# Substitutions in a minibinder against a PPOX class F420-dependent enzyme

The target was a PPOX class F420-dependent enzyme from Actinomycetes.

Target sequence: MAATLDEKTKEMLDAKNLPVIATVNEDGSPHSSILLVKRDGDILFFTTHVGRRTERNISRDPRVNLSLYDREDPYTSVEIRGLAEVLEVDGNPLADELTLKYLGELHDVDDNSRIAIRFVPQKVIHFPPPGTVPHALRDPNTVRPA

Starting binder sequence: LFDPEREGVELVHSSRAQLADDFYVVSFVYFEGDDLFVRAYGLRDPDDPSSQTGVDTVRPDPAETELFRRILE

The predicted pose of the binder on its target:
Amino acid sequence: MAATLDEKTKEMLDAKNLPVIATVNEDGSPHSSILLVKRDGDILFFTTHVGRRTERNISRDPRVNLSLYDREDPYTSVEIRGLAEVLEVDGNPLADELTLKYLGELHDVDDNSRIAIRFVPQKVIHFPPPGTVPHALRDPNTVRPA
Amino acid sequence: LFDPEREGVELVHSSRAQLADDFYVVSFVYFEGDDLFVRAYGLRDPDDPSSQTGVDTVRPDPAETELFRRILE
């Protein structure tokens, strides 16, 4: 069941923030990587190379968690739990679009080794929780580690 | 679990993610010199280091590292 993304989450996803993507390896161990993200409404897209661990993991186990913090306000972050699927499409156009988003320029690399991944959010968790504490920059010690 | 000062690395970001009721992933993104790393710890209980079920460390290739460095400027 897809979640509707709130405006703050959409802003963070549309900005040049770097998400951490958690997936599950074949042996049950964790795998995390950084990927560039595109938002289309309440659905997210990202790309990777064919055969990368992230692609293989998602093909076997669609459970994905995307973690993102706001680089303009590092104490603000979101965790987005959802399901991903590897699309049967050429991922190179998406990769070009993401390069343009994040760097403001295209590379002329026509690398047909990329695939596209569609991610459907199911739950969004905000840090700090909405309505509990003013967003203050006074004390950075409140960043939540594991 | 992971201490950037003890490891002598520059922490960029850490995160906690839940993939299932008893499966959490705690990730650390850091630079060691010019190299970028993403280290993931699997845990049954994120508050109990002894519940660790696995660990994985990924080093993006040099082109990806440069891309991320440019973005992080």
């Amino acid at each position: 069941m897809a979640a509707t993304l709130d405006e703050k989450t959409k802003e963070m996803l549309d900005a040049k923030n770097l998400p951490v993507i958690a997936t599950v390896n074949e042996d049950g161990s964790p795998h995390s990587s950084i990927l560039l993200v595109k938002r289309d409404g309440d659905i997210l897209f990202f790309t990777t190379h064919v055969g990368r661990r992230t692609e293989r993991n998602i093909s076997r186990d669609p459970r994905v968690n995307l973690s993102l913090y706001d680089r303009e306000d590092p104490y603000t972050s979101v965790e987005i739990r959802g399901l991903a699927e590897v699309l049967e499409v050429d991922g190179n156009p998406l990769a070009d679009e993401l390069t343009l988003k994040y760097l403001g320029e295209l590379h002329d690399v026509d690398d047909n080794s990329r695939i596209a991944i569609r991610f459907v959010p199911q739950k969004v968790i905000h840090f700090p929780p909405p309505g509990t504490v003013p967003h203050a920059l006074r004390d950075p010690n409140t960043v939540r580690p594991a | 679990l992971f201490d950037p000062e003890r490891e002598g690395v520059e922490l960029v970001h850490s995160s906690r993610a839940q993939l299932a009721d008893d499966f959490y992933v705690v990730s650390f993104v850091y630079f060691e010199g010019d190299d970028l790393f993403v280290r993931a710890y699997g845990l049954r209980d994120p508050d109990d280091p002894s519940s660790q079920t696995g660990v994985d460390t990924v080093r993006p290739d040099p082109a990806e590292t440069e891309l991320f460095r440019r973005i992080l400027e």

All structures were computed, and the effect of each substitution was inferred from those predictions rather than measured.

## The binder's sheet and helix

Variant 1, S14->W/F23->S/R70->I, came out behind the starting design in the prediction. The tryptophan only grazed target Y69 and T142, the serine gave up packing on target V24 and P30, and the isoleucine kept target L103 but lost the salt bridge to E105. Binder L19 also lost part of its packing, so no single cause stood out.

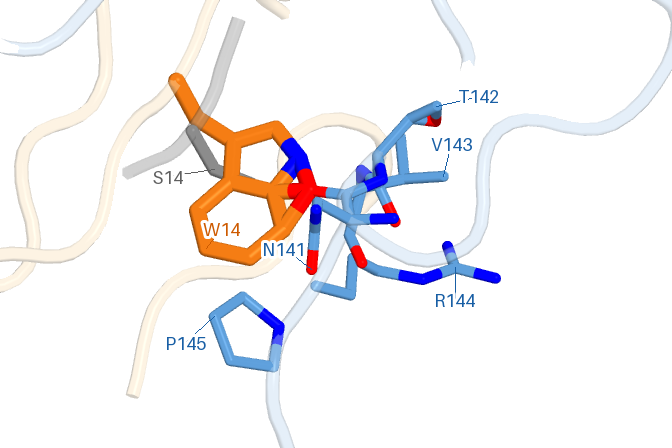
S14->W near target T142 and V143, with the old side chain in gray, the new one in orange and target residues in blue. Each close-up shows one of several predicted models, with close polar atoms joined by dashes; the text goes by what most predictions agree on, which may be fewer bonds.

With R16->L/E64->Y/L72->N, predicted binding was reduced. Position 64 traded a salt bridge to target R52 for packing on L35 and L36, while the asparagine at 72 loosened contact with target L18 and lost a backbone hydrogen bond to R71. Position 16 remained peripheral. The new aromatic packing apparently did not repay the losses.

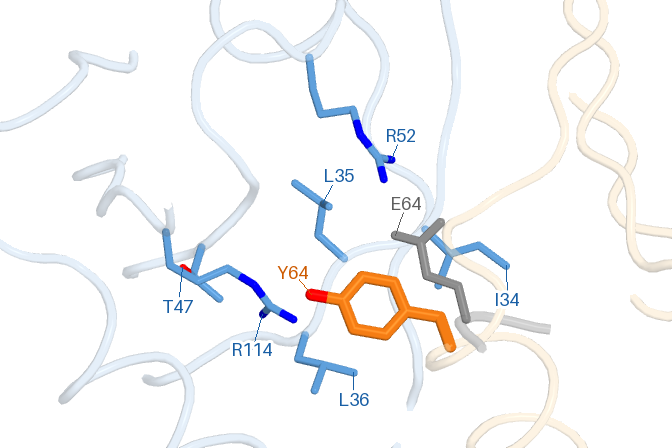
E64->Y with target L35, L36 and R52.

V12->P/S14->A/V29->I was expected to reduce affinity. The isoleucine reached target V20 as well as I34, and the other positions had little target contact before or after. The contacts did not explain the decline, although proline, lacking a backbone NH, may have disturbed the first strand.

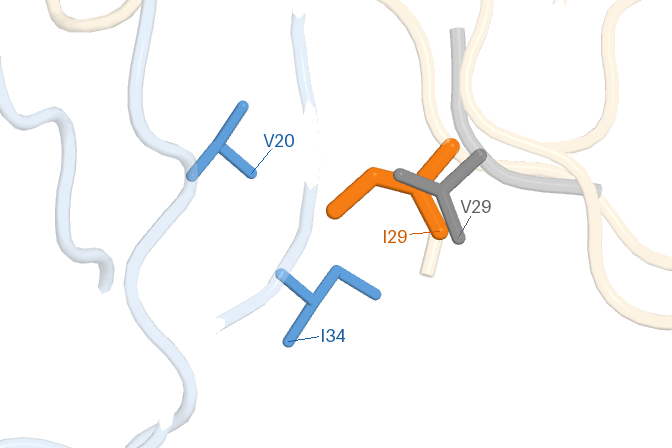
V29->I with target V20 and I34.

## The face of the sheet

L19->A/V55->L fell behind in the prediction. In the first strand, binder L19 had lain against target A22, T23, R63, V64 and N65, whereas alanine only brushed R63 and N65. Position 55 stayed marginal, making the lost hydrophobic bulk at 19 the likelier cause.

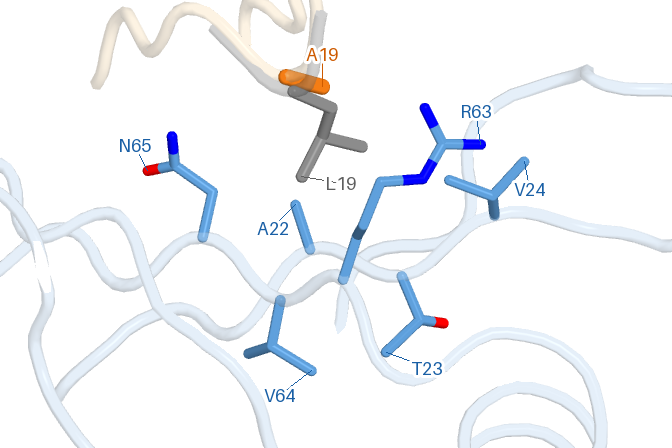
L19->A with target A22, T23, R63, V64 and N65.

For V29->H/L72->E, predicted binding was greatly reduced. The complex could not be modelled with confidence, so the new contacts were unknown. The original side chains had rested on target I34 and L18, respectively, nonpolar surfaces that may suit histidine and glutamate poorly.

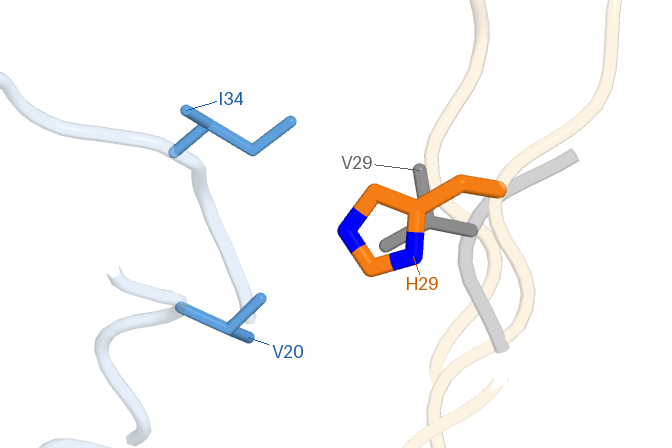
V29->H with target V20 and I34.

A17->K/D56->S was expected to lower affinity. The lysine extended from target N65 to A22, S67 and E79, hydrogen-bonding to S67, but binder L19 lost target A22 and T23. In the fourth strand, serine replaced a hydrogen bond to target H31 and a salt bridge to R53 with a bond to the P30 backbone. Either crowding or the missing charge could have been responsible.

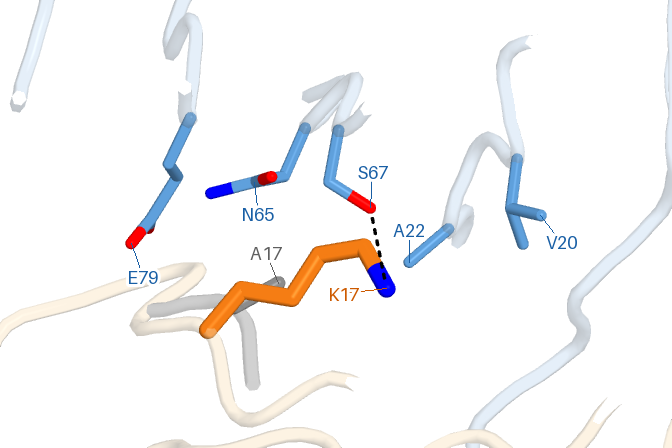
A17->K with target A22, N65, S67 and E79.

## The helix and its neighbouring strands

E5->D/L72->Q left predicted binding essentially unchanged. Position 5 stayed clear of the target, and the glutamine only skimmed target L18, Y69 and R71. The leucine's contacts at the end of the helix therefore seemed dispensable, which pointed toward the other substitutions in variants 2 and 5.

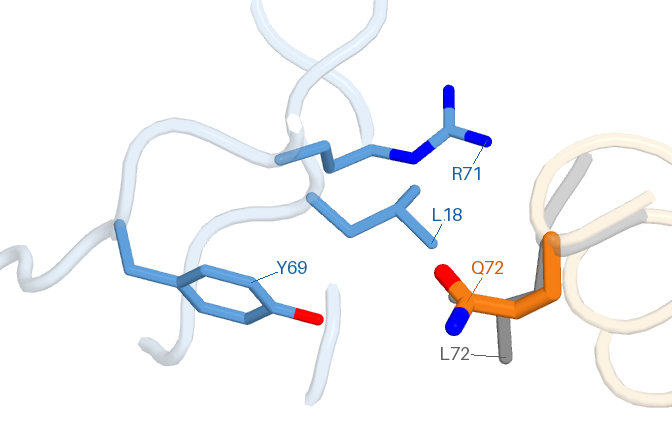
L72->Q with target L18, Y69 and R71.

E64->Q/I71->V came out level with the running best, still the starting design. Glutamine held target R52 by a hydrogen bond in place of the salt bridge. Valine preserved packing on target L18, Y102 and L103 and the backbone bond to R71, so both conservative changes kept their partners.

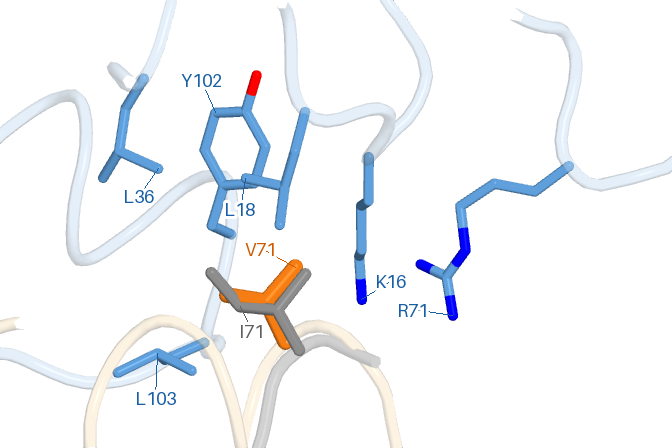
I71->V with target L18, R71, Y102 and L103.

S27->A/D56->E/L72->Q came out far behind in the prediction. Alanine removed the second strand's hydrogen bond to target S32, and the longer acid at 56 kept target R53 but lost H31. Binder L19 and F23 also shed some packing. Since L72->Q had been tolerated, the lost hydrogen bonds to these adjacent target residues were the leading suspects.

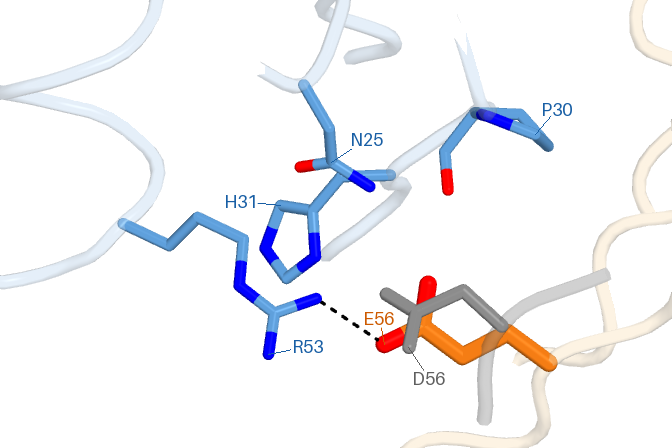
D56->E with target H31 and R53.

Predicted binding was about the same with H13->E/A17->S/V58->S. The glutamate packed on target V20 as well as Y69, the serine at 17 added target E79 to N65, and the serine at 58 bonded to the target S32 backbone. These gains, alongside small losses at binder L19 and L72, brought no net benefit.

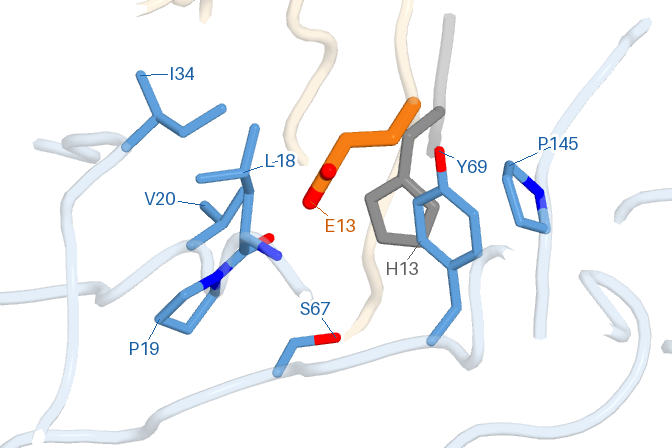
H13->E with target V20 and Y69.

S14->Y/A40->K was expected to reduce affinity sharply, and no reliable complex emerged. Binder S14 had made no lasting contact, but A40, in the third strand, had sat against target P30 and S32. A long, charged side chain probably could not fit that space, though the tyrosine was not tested alone.

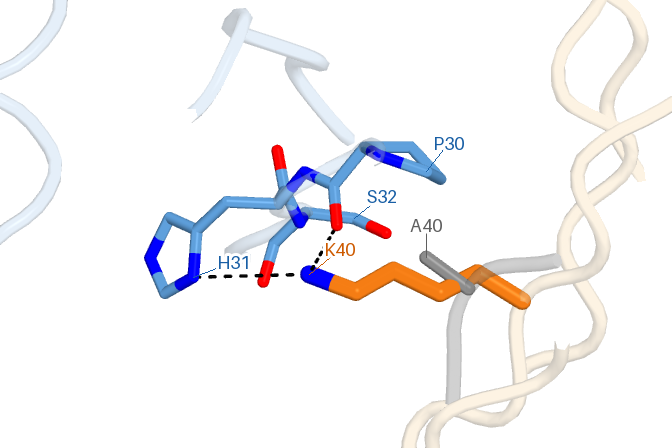
A40->K with target P30, H31 and S32.

L19->I/I71->V made little difference to predicted binding. The isoleucine covered less of the target than leucine but retained A22 and N65, and the valine again kept its position's contacts. Together with variant 4, this suggested that position 19 needed aliphatic bulk more than an exact shape.

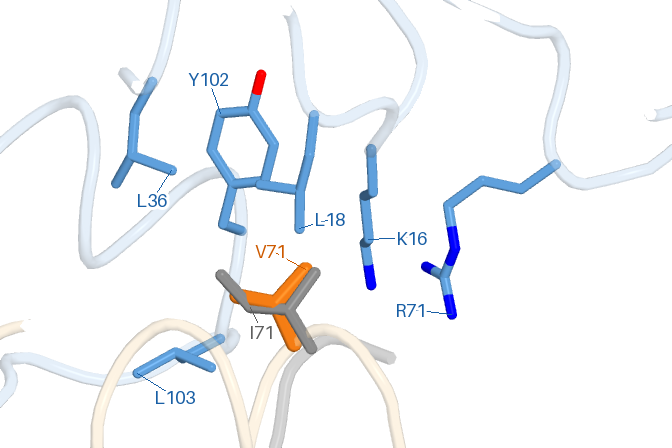
I71->V with target L18, L36, Y102 and L103.

H13->A/R70->Y roughly matched the running best in the prediction. Alanine still touched target Y69, and binder V12 gained a backbone hydrogen bond to that residue. Tyrosine kept target L103 without the salt bridge to E105, implying that this ion pair was not essential.

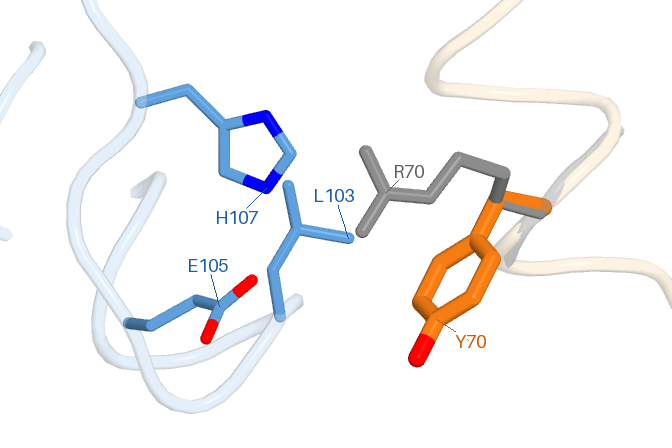
R70->Y with target L103, E105 and H107.

With H13->Q/E73->R, predicted binding held steady. The glutamine kept target Y69 and added a hydrogen bond to the L18 backbone. The terminal arginine lost the glutamate's faint contact with target R71, and binder L72 lost its backbone bond there, possibly offsetting any gain.

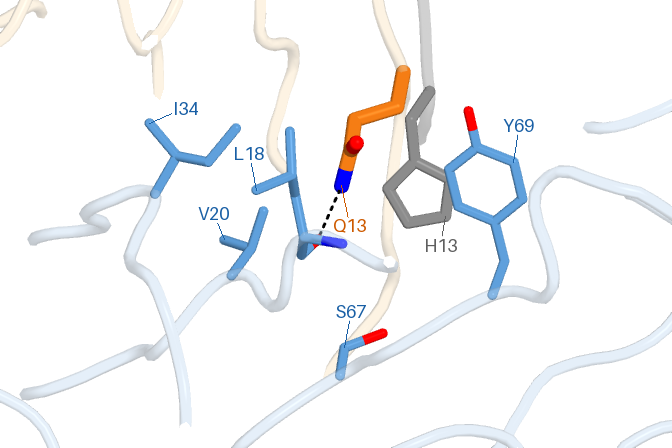
H13->Q with target L18 and Y69.

A17->R/I71->F greatly reduced predicted binding. The arginine made new hydrogen bonds to target S32 and the V20 backbone, but binder L19 lost target A22, as it had with lysine at 17. The phenylalanine left target Y102 and L103 for K16 and N17, keeping L18, and binder E64 lost its salt bridge. Both side chains may have been too large for their sites.

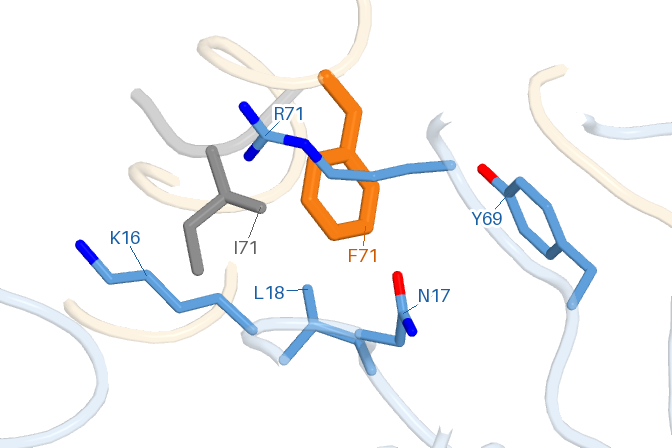
I71->F with target K16, N17, L18 and R71, the old binder laid onto the new pose.

## The strands and loops

H13->Q/S14->E/P60->Y came out ahead in the prediction and became the running best. The glutamine again bonded to the target L18 backbone, and the glutamate packed on target T142. In the loop before the helix, where proline had made no lasting contact, tyrosine packed on target I34 and hydrogen-bonded to its backbone. Since H13->Q had brought no gain in variant 14, the tyrosine, with both a ring and a hydroxyl to offer, was a plausible but unisolated contributor.

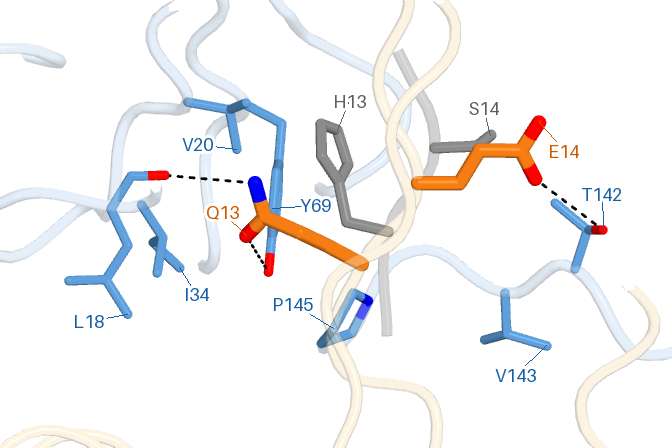
H13->Q and S14->E with target L18, Y69 and T142.

E14->S/V58->T, made on that design, was expected to enhance affinity and was carried forward. Restoring serine left only glancing contact with target T142 and V143. Threonine, shaped like valine but more polar, settled against target H31, which binder A40 now reached too. The closer fit around that histidine may have accounted for the gain.

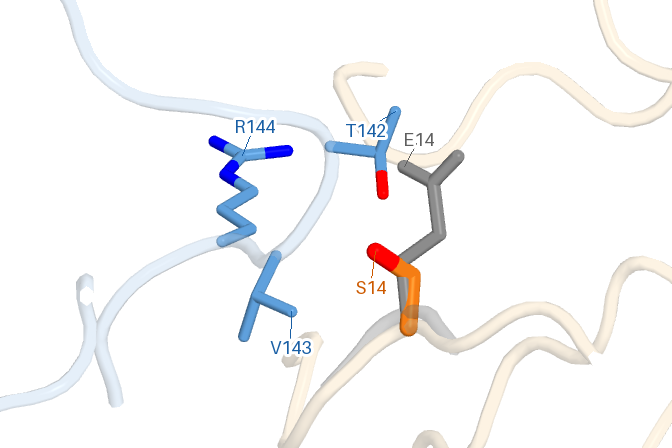
E14->S with target T142 and V143.

E5->N/S14->E left predicted binding on a par with the new running best. Position 5 again made no lasting contact, and the glutamate only grazed target V143. This apparent indifference to serine or glutamate at 14 pointed to Y60 and T58 as likelier sources of the preceding gains.

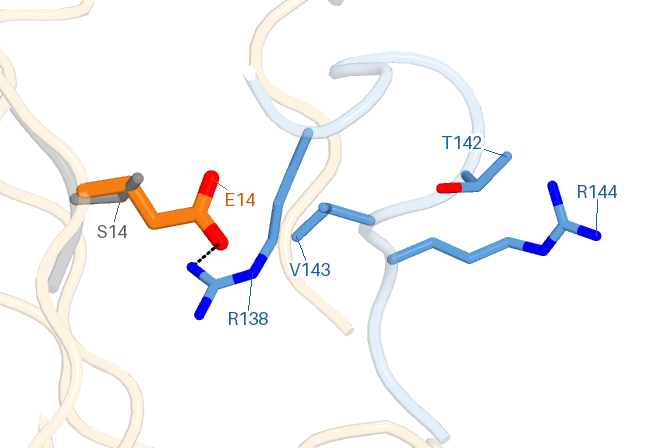
S14->E with target T142 and V143.

A20->S/F23->W came out behind in the prediction. Position 20 stayed at the fringe of target R63, while tryptophan moved off target V24 and P30 onto S29. Binder V25 lost target A22, and binder A40 lost target P30 and H31, suggesting that the larger ring unsettled the surrounding sheet contacts.

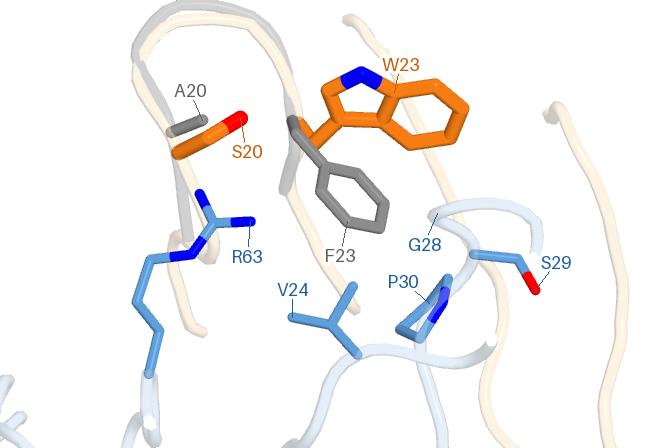
F23->W and A20->S with target V24, S29, P30 and R63.

## The interface as a whole

The best design was variant 17, which differed from the start by H13->Q/V58->T/P60->Y. Its interface was modelled with confidence, and its predicted binding was greatly improved over the starting design.

Final binder sequence: LFDPEREGVELVQSSRAQLADDFYVVSFVYFEGDDLFVRAYGLRDPDDPSSQTGVDTTRYDPAETELFRRILE

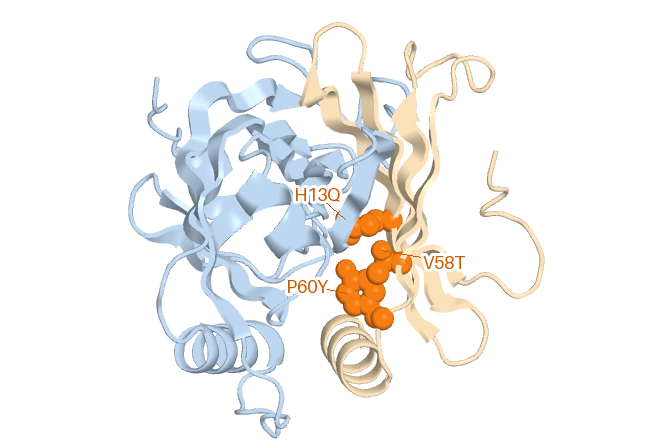
The final complex, with the target in pale blue, the binder in pale orange and side chains that differ from the start as orange spheres.

The predictions favored a close-fitting sheet over target P30 to I34, with binder S27 bonding to S32, D56 bridging H31 and R53, and compact residues at binder 29 and 40. The best design added threonine at 58 against target H31, tyrosine at 60 against target I34 and glutamine at 13 beside target L18. Nearby, the predictions preferred leucine or isoleucine at binder 19, phenylalanine at 23 and a small residue at 17. In the helix, they favored isoleucine or valine at 71 against target L18, Y102 and L103, and glutamate or glutamine at 64 facing target R52. Binder Q18, V25, V38, D61, L67 and F68 also carried the interface but were never varied, while positions 5, 13, 70 and 72 tolerated some change.

The designs that fell behind, each with several substitutions, argued against long basic residues at binder 17 or 40, larger side chains at 23, 29 or 71, trimming 19 or 23, and giving up the hydrogen bonds at 27 and 56. Extra contacts did not improve predicted binding when they came at the expense of this core.